# Fitting a minibinder to a Crp/Fnr family regulator

A tryptophan stood out at this site, its broad ring carried on a helix among greasy side chains and arginines. It belonged to our target, a putative Crp/Fnr family transcriptional regulator from Mucilaginibacter, possibly represented here by just one domain.

Target sequence: MSVAPLLHYLSELHDLSGPFTAELSISLHTERYKAHQIIVGEGQIENRLWFMSSGFARCYFLNEDGSEQTIRFWLPGDFIFSYQGYWKTPSDVYIEILDSSELLSLTYKKLDVLLKDFPETKVFTRAIILKQWRKDFRRTTLNALHSEERYRLLRKESPLVFKHAPLRMIASYLEMSRESLSRLISKEGN

Our starting minibinder, 64 residues long: MSRRERRRERRERRRQREEQAFVTRLFPRAVAGKITEAQRERVKRILKRYNLDLILDVFEEEFD

Structure prediction before any mutation:
């Protein structure tokens, strides 16, 4: 039930008032998940965002042939939300827990209360939304590269993904075969 | 619910999905300075249509 990691993250963006901190703390819920749990499924309408205090997660969708396409990973310190959830429309993706995780959730209804009552809330939401937009752009530029360069850039920028994700999911994310990825990893290890 | 109402609801959901895809695709491109003025105005109209004030405020502060 610790909100301290989230409060630390927010304090680096803007000073935290006592009243805001108190209201945020009572508005958050702790959610605990084990590996392999699906917290959002395709067609589900989610009503909340999450902050990852600990753990590891991914976002994926299913191709028509049933294969998985991984499009995003989340690490501690990341916010988990989708535009569909904010729009109150069905999800077109799955969100899967990959390691035992502790999440802090905030409903969009409670977020609206914070936005109304505390001006610093806009500073936080702006930073979070812009960070997500920048990550999505980096993903797009990654996909424009040849496969070996996609590997090298991901390895450099997100080494913890390689530490925590199964090879199959990393290969899916890089849009290459598991065998090709395994060869690239082996080359680098010597 | 009548057949006519179900058809209207399906059309509205399709429109919403298409508009969501449009703005979602454009947000990261806006960060890179790679959208036109016409695209920027269309994003703002869509965000206003669906009352997405939080995202609209961020978009306007960053790109207007």

Every structure here was predicted, and every verdict on binding was computed from those models rather than measured.

That tryptophan was the target's W133. The binder's first and third helices met around it, while its second helix and the following loop lay against another target tryptophan, W87. A script chose the changes, all in the binder, and each mutant was compared with the parent, the leading design at the time.

## 1. A32V+K34R+F63Y

A32V+K34R+F63Y was predicted to impair binding severely. In the parent, A32 rested against the target's F137, K34 grazed that ring, and F63 lay on W133. Valine may have been too bulky, or tyrosine's hydroxyl unwelcome, but the mutant could not be placed reliably enough to tell. We kept the parent.

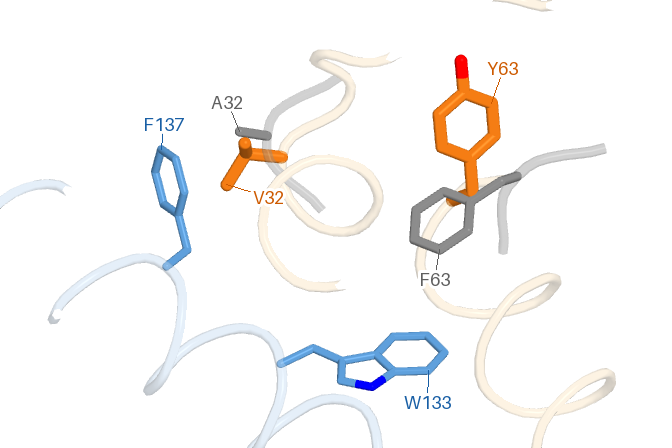
A32V and F63Y beside target W133 and F137, with the mutant overlaid on the parent's pose, old side chains gray, new ones orange and target residues blue. Throughout, dashed lines are the polar contacts of just the one model drawn; some don't hold up in repeat predictions, and the text doesn't count them.

## 2. F59L+E61Y

F59L+E61Y was expected to reduce affinity sharply, and was dropped. Leucine replaced a ring that had touched the target's W133, and tyrosine removed a charge that had paired with R126. Either loss could have mattered; no dependable model of the complex emerged.

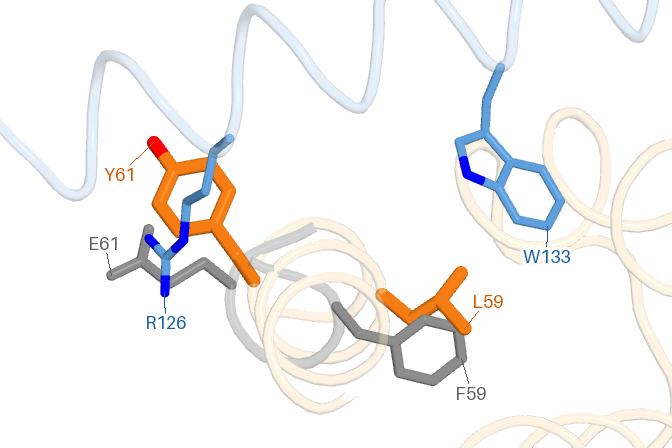
F59L and E61Y with target R126 and W133.

## 3. Q20K+Y50I

With Q20K+Y50I, binding was predicted to weaken greatly, so the parent stayed. Both new side chains still touched the target's W87, but lysine lacked Q20's hydrogen bond to T89, and isoleucine offered no flat ring. New contacts from binder T24 to W87 and binder I55 to I129 apparently did not compensate.

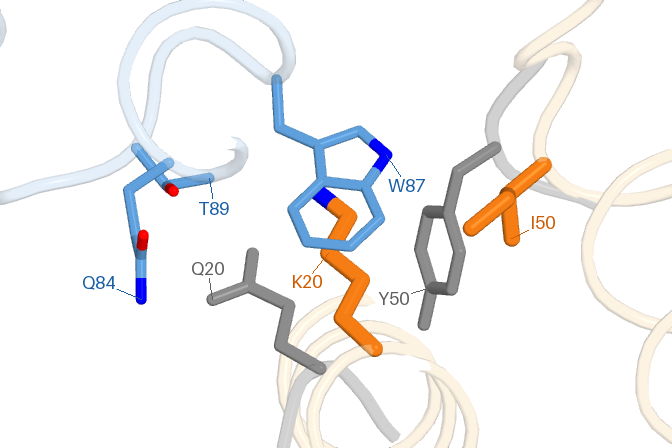
Q20K and Y50I with target Q84, W87 and T89.

## 4. Q20A+T24M+I46M

Q20A+T24M+I46M was predicted to impair binding badly and was set aside. Alanine removed most of a side chain that had reached the target's W87 and T89. The methionines replaced T24, against Y83, and I46, at the fringe of W87. With the binding mode uncertain, we could not apportion blame.

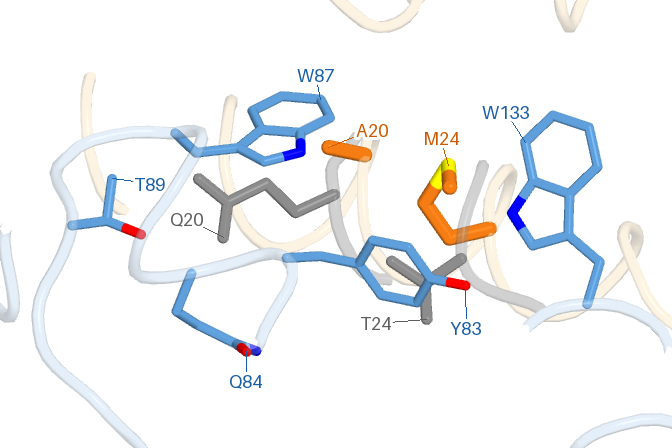
Q20A and T24M overlaid on the parent's pose, near target Y83, Q84, W87, T89 and W133.

## 5. T24Q+P28V

T24Q+P28V was predicted to improve binding, and became the parent. Glutamine kept the contact with the target's Y83, valine kept those with D136 and F137, and binder V31 now reached F137 too. Proline lacks the backbone hydrogen a helix normally uses, so replacing it may have steadied the first helix, although neither change was tried alone.

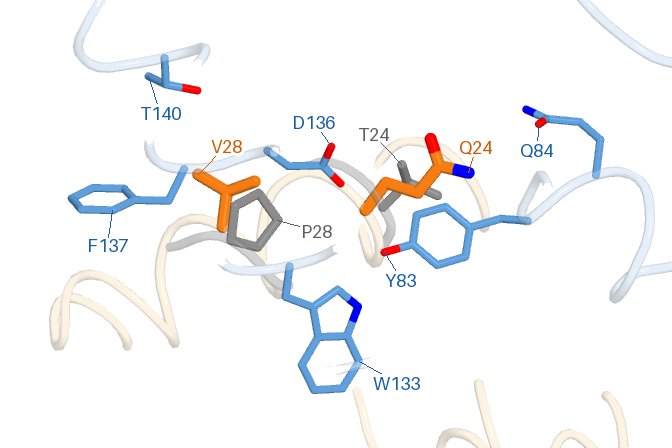
T24Q and P28V with target Y83, Q84, W133, D136, F137 and T140.

## 6. A32E+I46L+F63S

For A32E+I46L+F63S, affinity was expected to fall steeply, and we retained the parent. Glutamate put a charge where alanine had met the target's F137, serine removed a ring from W133, and leucine reshaped a marginal neighbor of W87. The first two seemed the likelier problems, but there was no trustworthy complex to inspect.

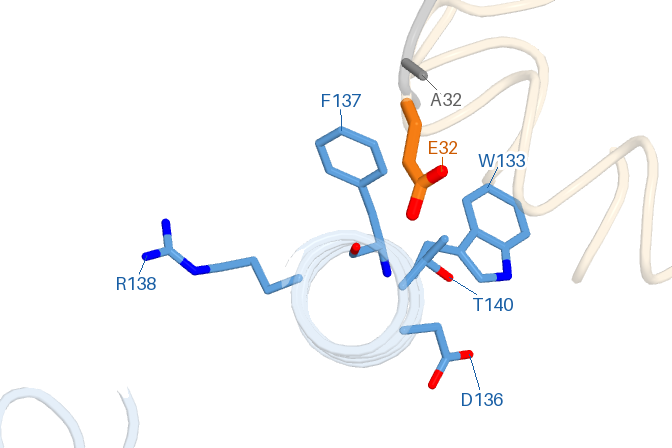
A32E overlaid on the parent's pose, among target W133, D136, F137, R138 and T140.

## 7. R10A+A21R+F27I

R10A+A21R+F27I was predicted to strengthen binding, and all three changes were carried forward. Positions 10 and 21 had no consistent target partner before or after. Isoleucine held on to the target's W133 but gave up phenylalanine's contact with Y83.

Elsewhere, binder Q16 and Q20 gained hydrogen bonds to the backbones of W87 and Y83, respectively, and binder I46 settled against W87. Perhaps the smaller residue at 27 let the helix sit closer, though the other changes could have contributed.

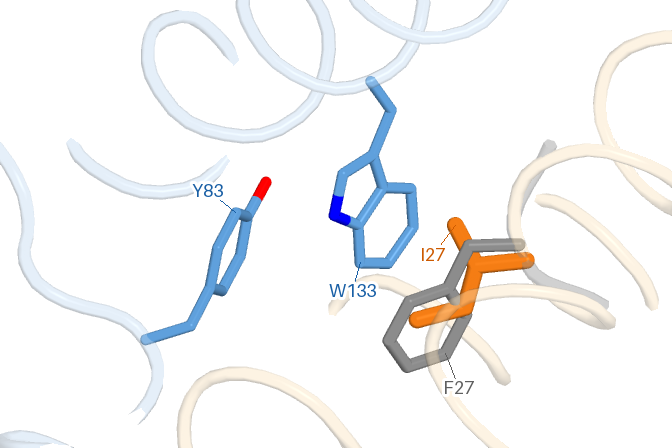
F27I with target Y83 and W133.

## 8. Q16K+R17V+A32G

Q16K+R17V+A32G was expected to enhance affinity, and took over as parent. Lysine preserved glutamine's contacts with the target's W87 and T89, including the backbone hydrogen bond. Valine reached T89, whereas arginine had lacked a regular partner, and glycine only brushed F137.

Binder L47 also joined in at W87, while Q20 lost its hydrogen bond to the Y83 backbone. The added nonpolar contact around W87 and T89 plausibly outweighed the losses.

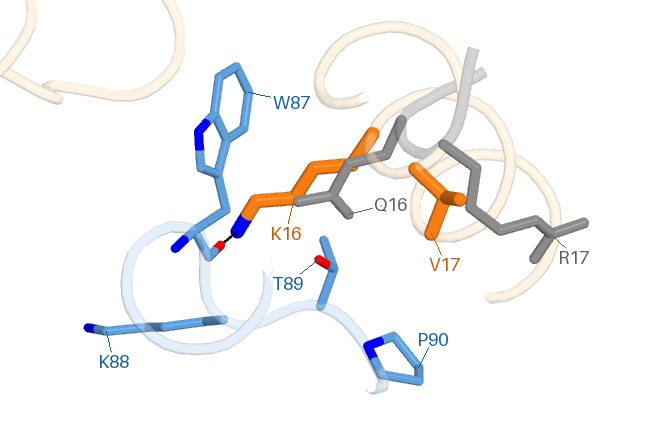
Q16K and R17V with target W87, K88, T89 and P90.

## 9. Q20W+R21Y+I55M

Binding was predicted to be much weaker with Q20W+R21Y+I55M, which went no further. Tryptophan added the target's Y83 to the existing W87 contact. R21 had by now formed a salt bridge with D92, and tyrosine left only a hydrogen bond there. Methionine kept W133 but traded Y86 for Y83.

Binder V17, V23 and Q24 lost their contacts with T89, W87 and Y83, respectively, suggesting that extra bulk had nudged the first helix away.

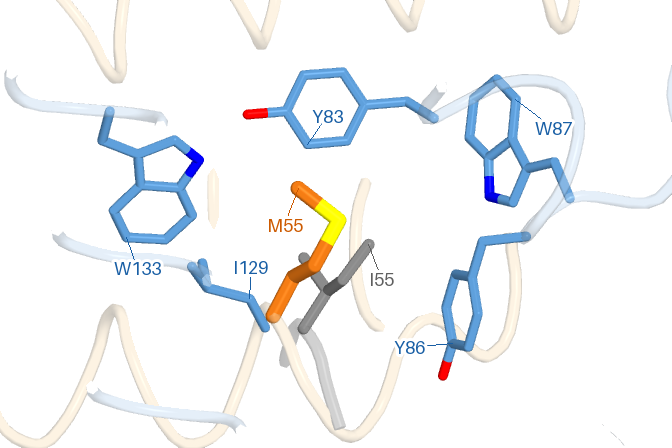
I55M with target Y83, Y86, W87, I129 and W133.

## 10. E19D+I27V+L52K

E19D+I27V+L52K was predicted to leave binding essentially unchanged, so the parent stood. Aspartate, like glutamate, only skimmed the target's W87, and valine still reached W133. Lysine kept leucine's contacts with Y86 and W87, presumably through its hydrocarbon stem, and added a hydrogen bond to the Y86 backbone. Binder E61 lost its close packing with R126, so small gains and losses may have cancelled.

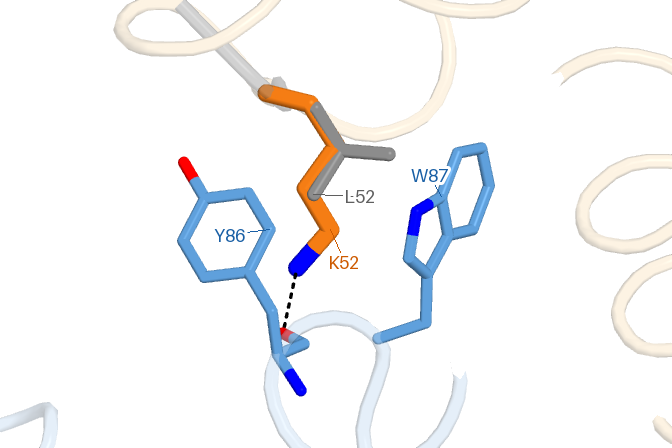
L52K with target Y86 and W87.

## 11. L52Y+L54A+E61F

L52Y+L54A+E61F was expected to reduce affinity drastically and was discarded. L54 had nestled among the target's Y86, L115, T125 and I129, a space alanine could hardly fill. Phenylalanine could not keep the salt bridge to R126, and tyrosine added bulk beside Y86 and W87. These remained suspicions, because the mutant's placement was unresolved.

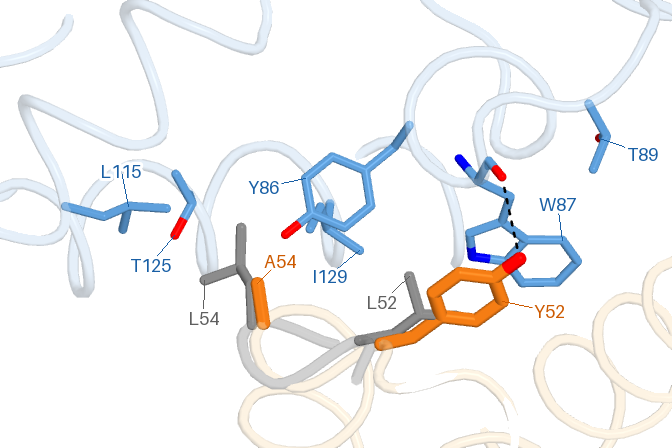
L52Y and L54A with target Y86, W87, T89, L115, T125 and I129.

## 12. K16Q+V28I+L54Y

K16Q+V28I+L54Y was predicted to weaken binding substantially, leaving the parent in place. Glutamine had already served at position 16, beside the target's W87, and isoleucine added just one carbon near D136 and F137. Tyrosine overfilling the L54 pocket therefore seemed the likeliest cause, though no credible arrangement of the two proteins was available to check.

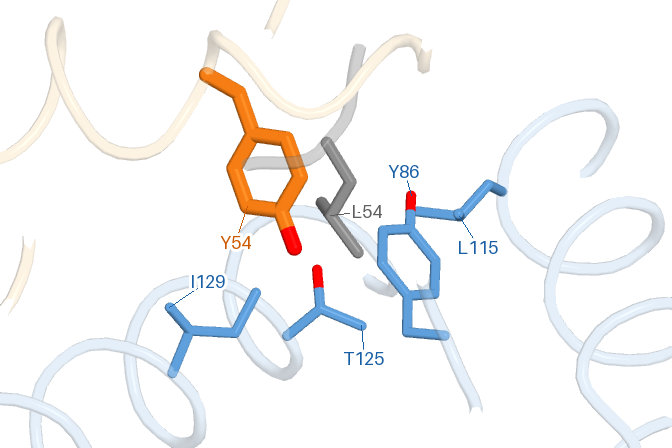
L54Y overlaid on the parent's pose, among target Y86, L115, T125 and I129.

## 13. E19F+V28Y+L52M

A large predicted impairment of binding ruled out E19F+V28Y+L52M. Phenylalanine lost even glutamate's slight touch on the target's W87, while methionine retained Y86 and W87. Tyrosine hydrogen-bonded to D136 but abandoned F137.

Binder V31 also left W133, I46 left W87, and E61 lost its salt bridge to R126. Such scattered losses suggested a shift of the whole binder, perhaps driven by the large ring at 28.

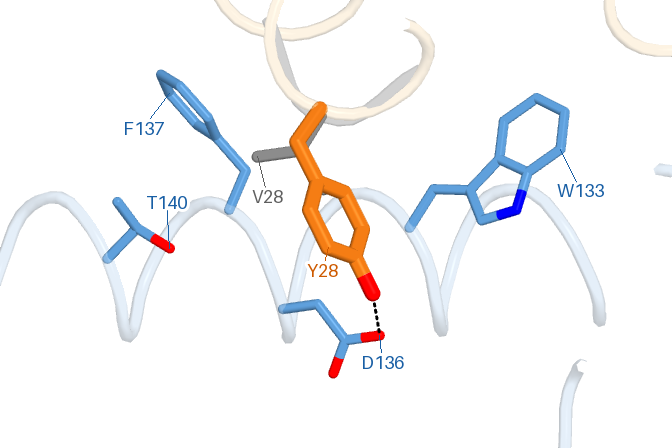
V28Y with target W133, D136, F137 and T140.

## 14. V31Q+I46Y+V58D

V31Q+I46Y+V58D was expected to reduce affinity heavily, and the parent remained. V31 had touched the target's W133, R134 and F137, I46 had leaned on W87, and V58 had sat among R126, I129, L130 and W133. Burying polar groups in place of the valines would probably be costly, especially aspartate's charge, but the model was too uncertain to show the new contacts.

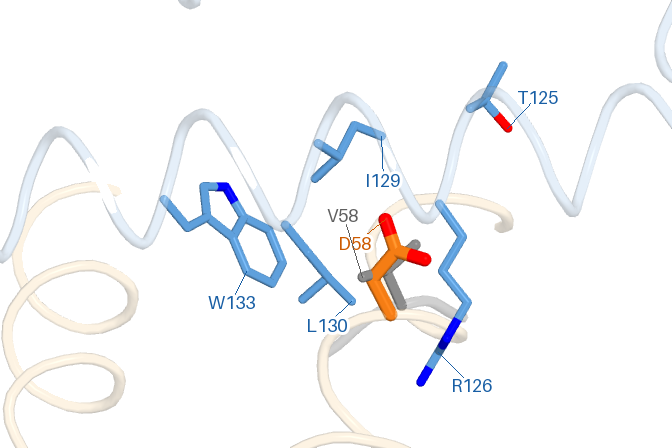
V58D overlaid on the parent's pose, among target T125, R126, I129, L130 and W133.

## 15. V31T+D53A+F59L

V31T+D53A+F59L was predicted to impair binding greatly and was not kept. Threonine brought a hydroxyl to V31's spot by the target's W133 and F137, leucine removed a ring from W133, and alanine replaced an aspartate at the edge of Y86. No convincing complex resulted. Both mutants containing F59L had fared poorly, hinting that the ring mattered without isolating it.

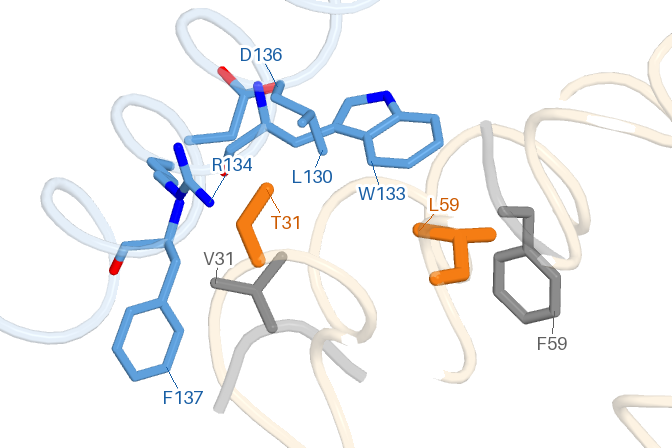
V31T and F59L overlaid on the parent's pose, near target L130, W133, R134, D136 and F137.

## What the predictions favored

The best design was mutant 8, carrying R10A+Q16K+R17V+A21R+T24Q+F27I+P28V+A32G. Its interface was confidently modelled, and it was predicted to bind far more strongly than the starting design.

Final sequence: MSRRERRREARERRRKVEEQRFVQRLIVRAVGGKITEAQRERVKRILKRYNLDLILDVFEEEFD

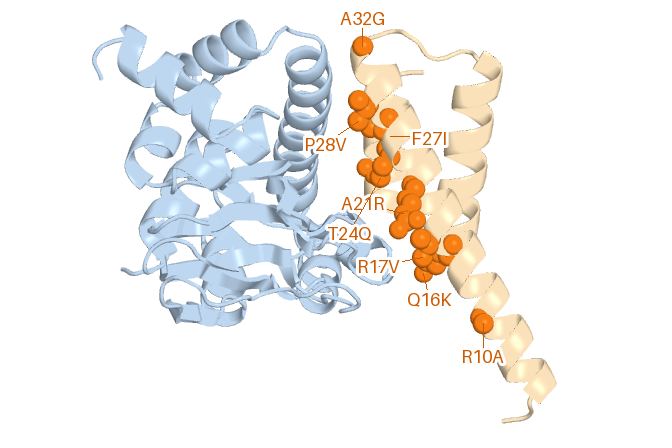
The final complex, with the target pale blue, the binder pale orange and side chains that differ from the start as orange spheres.

Because changes always came in groups, preferences at single positions remained inferences. Around the target's W133, the predictions favored a nonpolar cover: compact branched residues at binder positions 27, 31, 55 and 58, and phenylalanines at 59 and 63. Near F137, they favored valine at 28 and glycine or alanine at 32. Leucine at 54 suited the pocket beside Y86, where both a smaller and a larger residue accompanied steep predicted losses.

The target's W87 was best surrounded by binder K16, Q20, V23, I46, L47, Y50 and L52, with lysine also tolerated at 52. Binder V17 met T89, and Q24 met Y83. At the rim, the models favored complementary charges: binder R21 with target D92, D57 with K122, E61 with R126, and E62 with R126 and R134.

The things to avoid, by these predictions, were large rings at binder positions 20, 28 and 54, polar groups at 31 and 58, and loss of the phenylalanines or the acidic partner at 61. The favored binder covered both target tryptophans snugly and kept its salt bridges around the edge.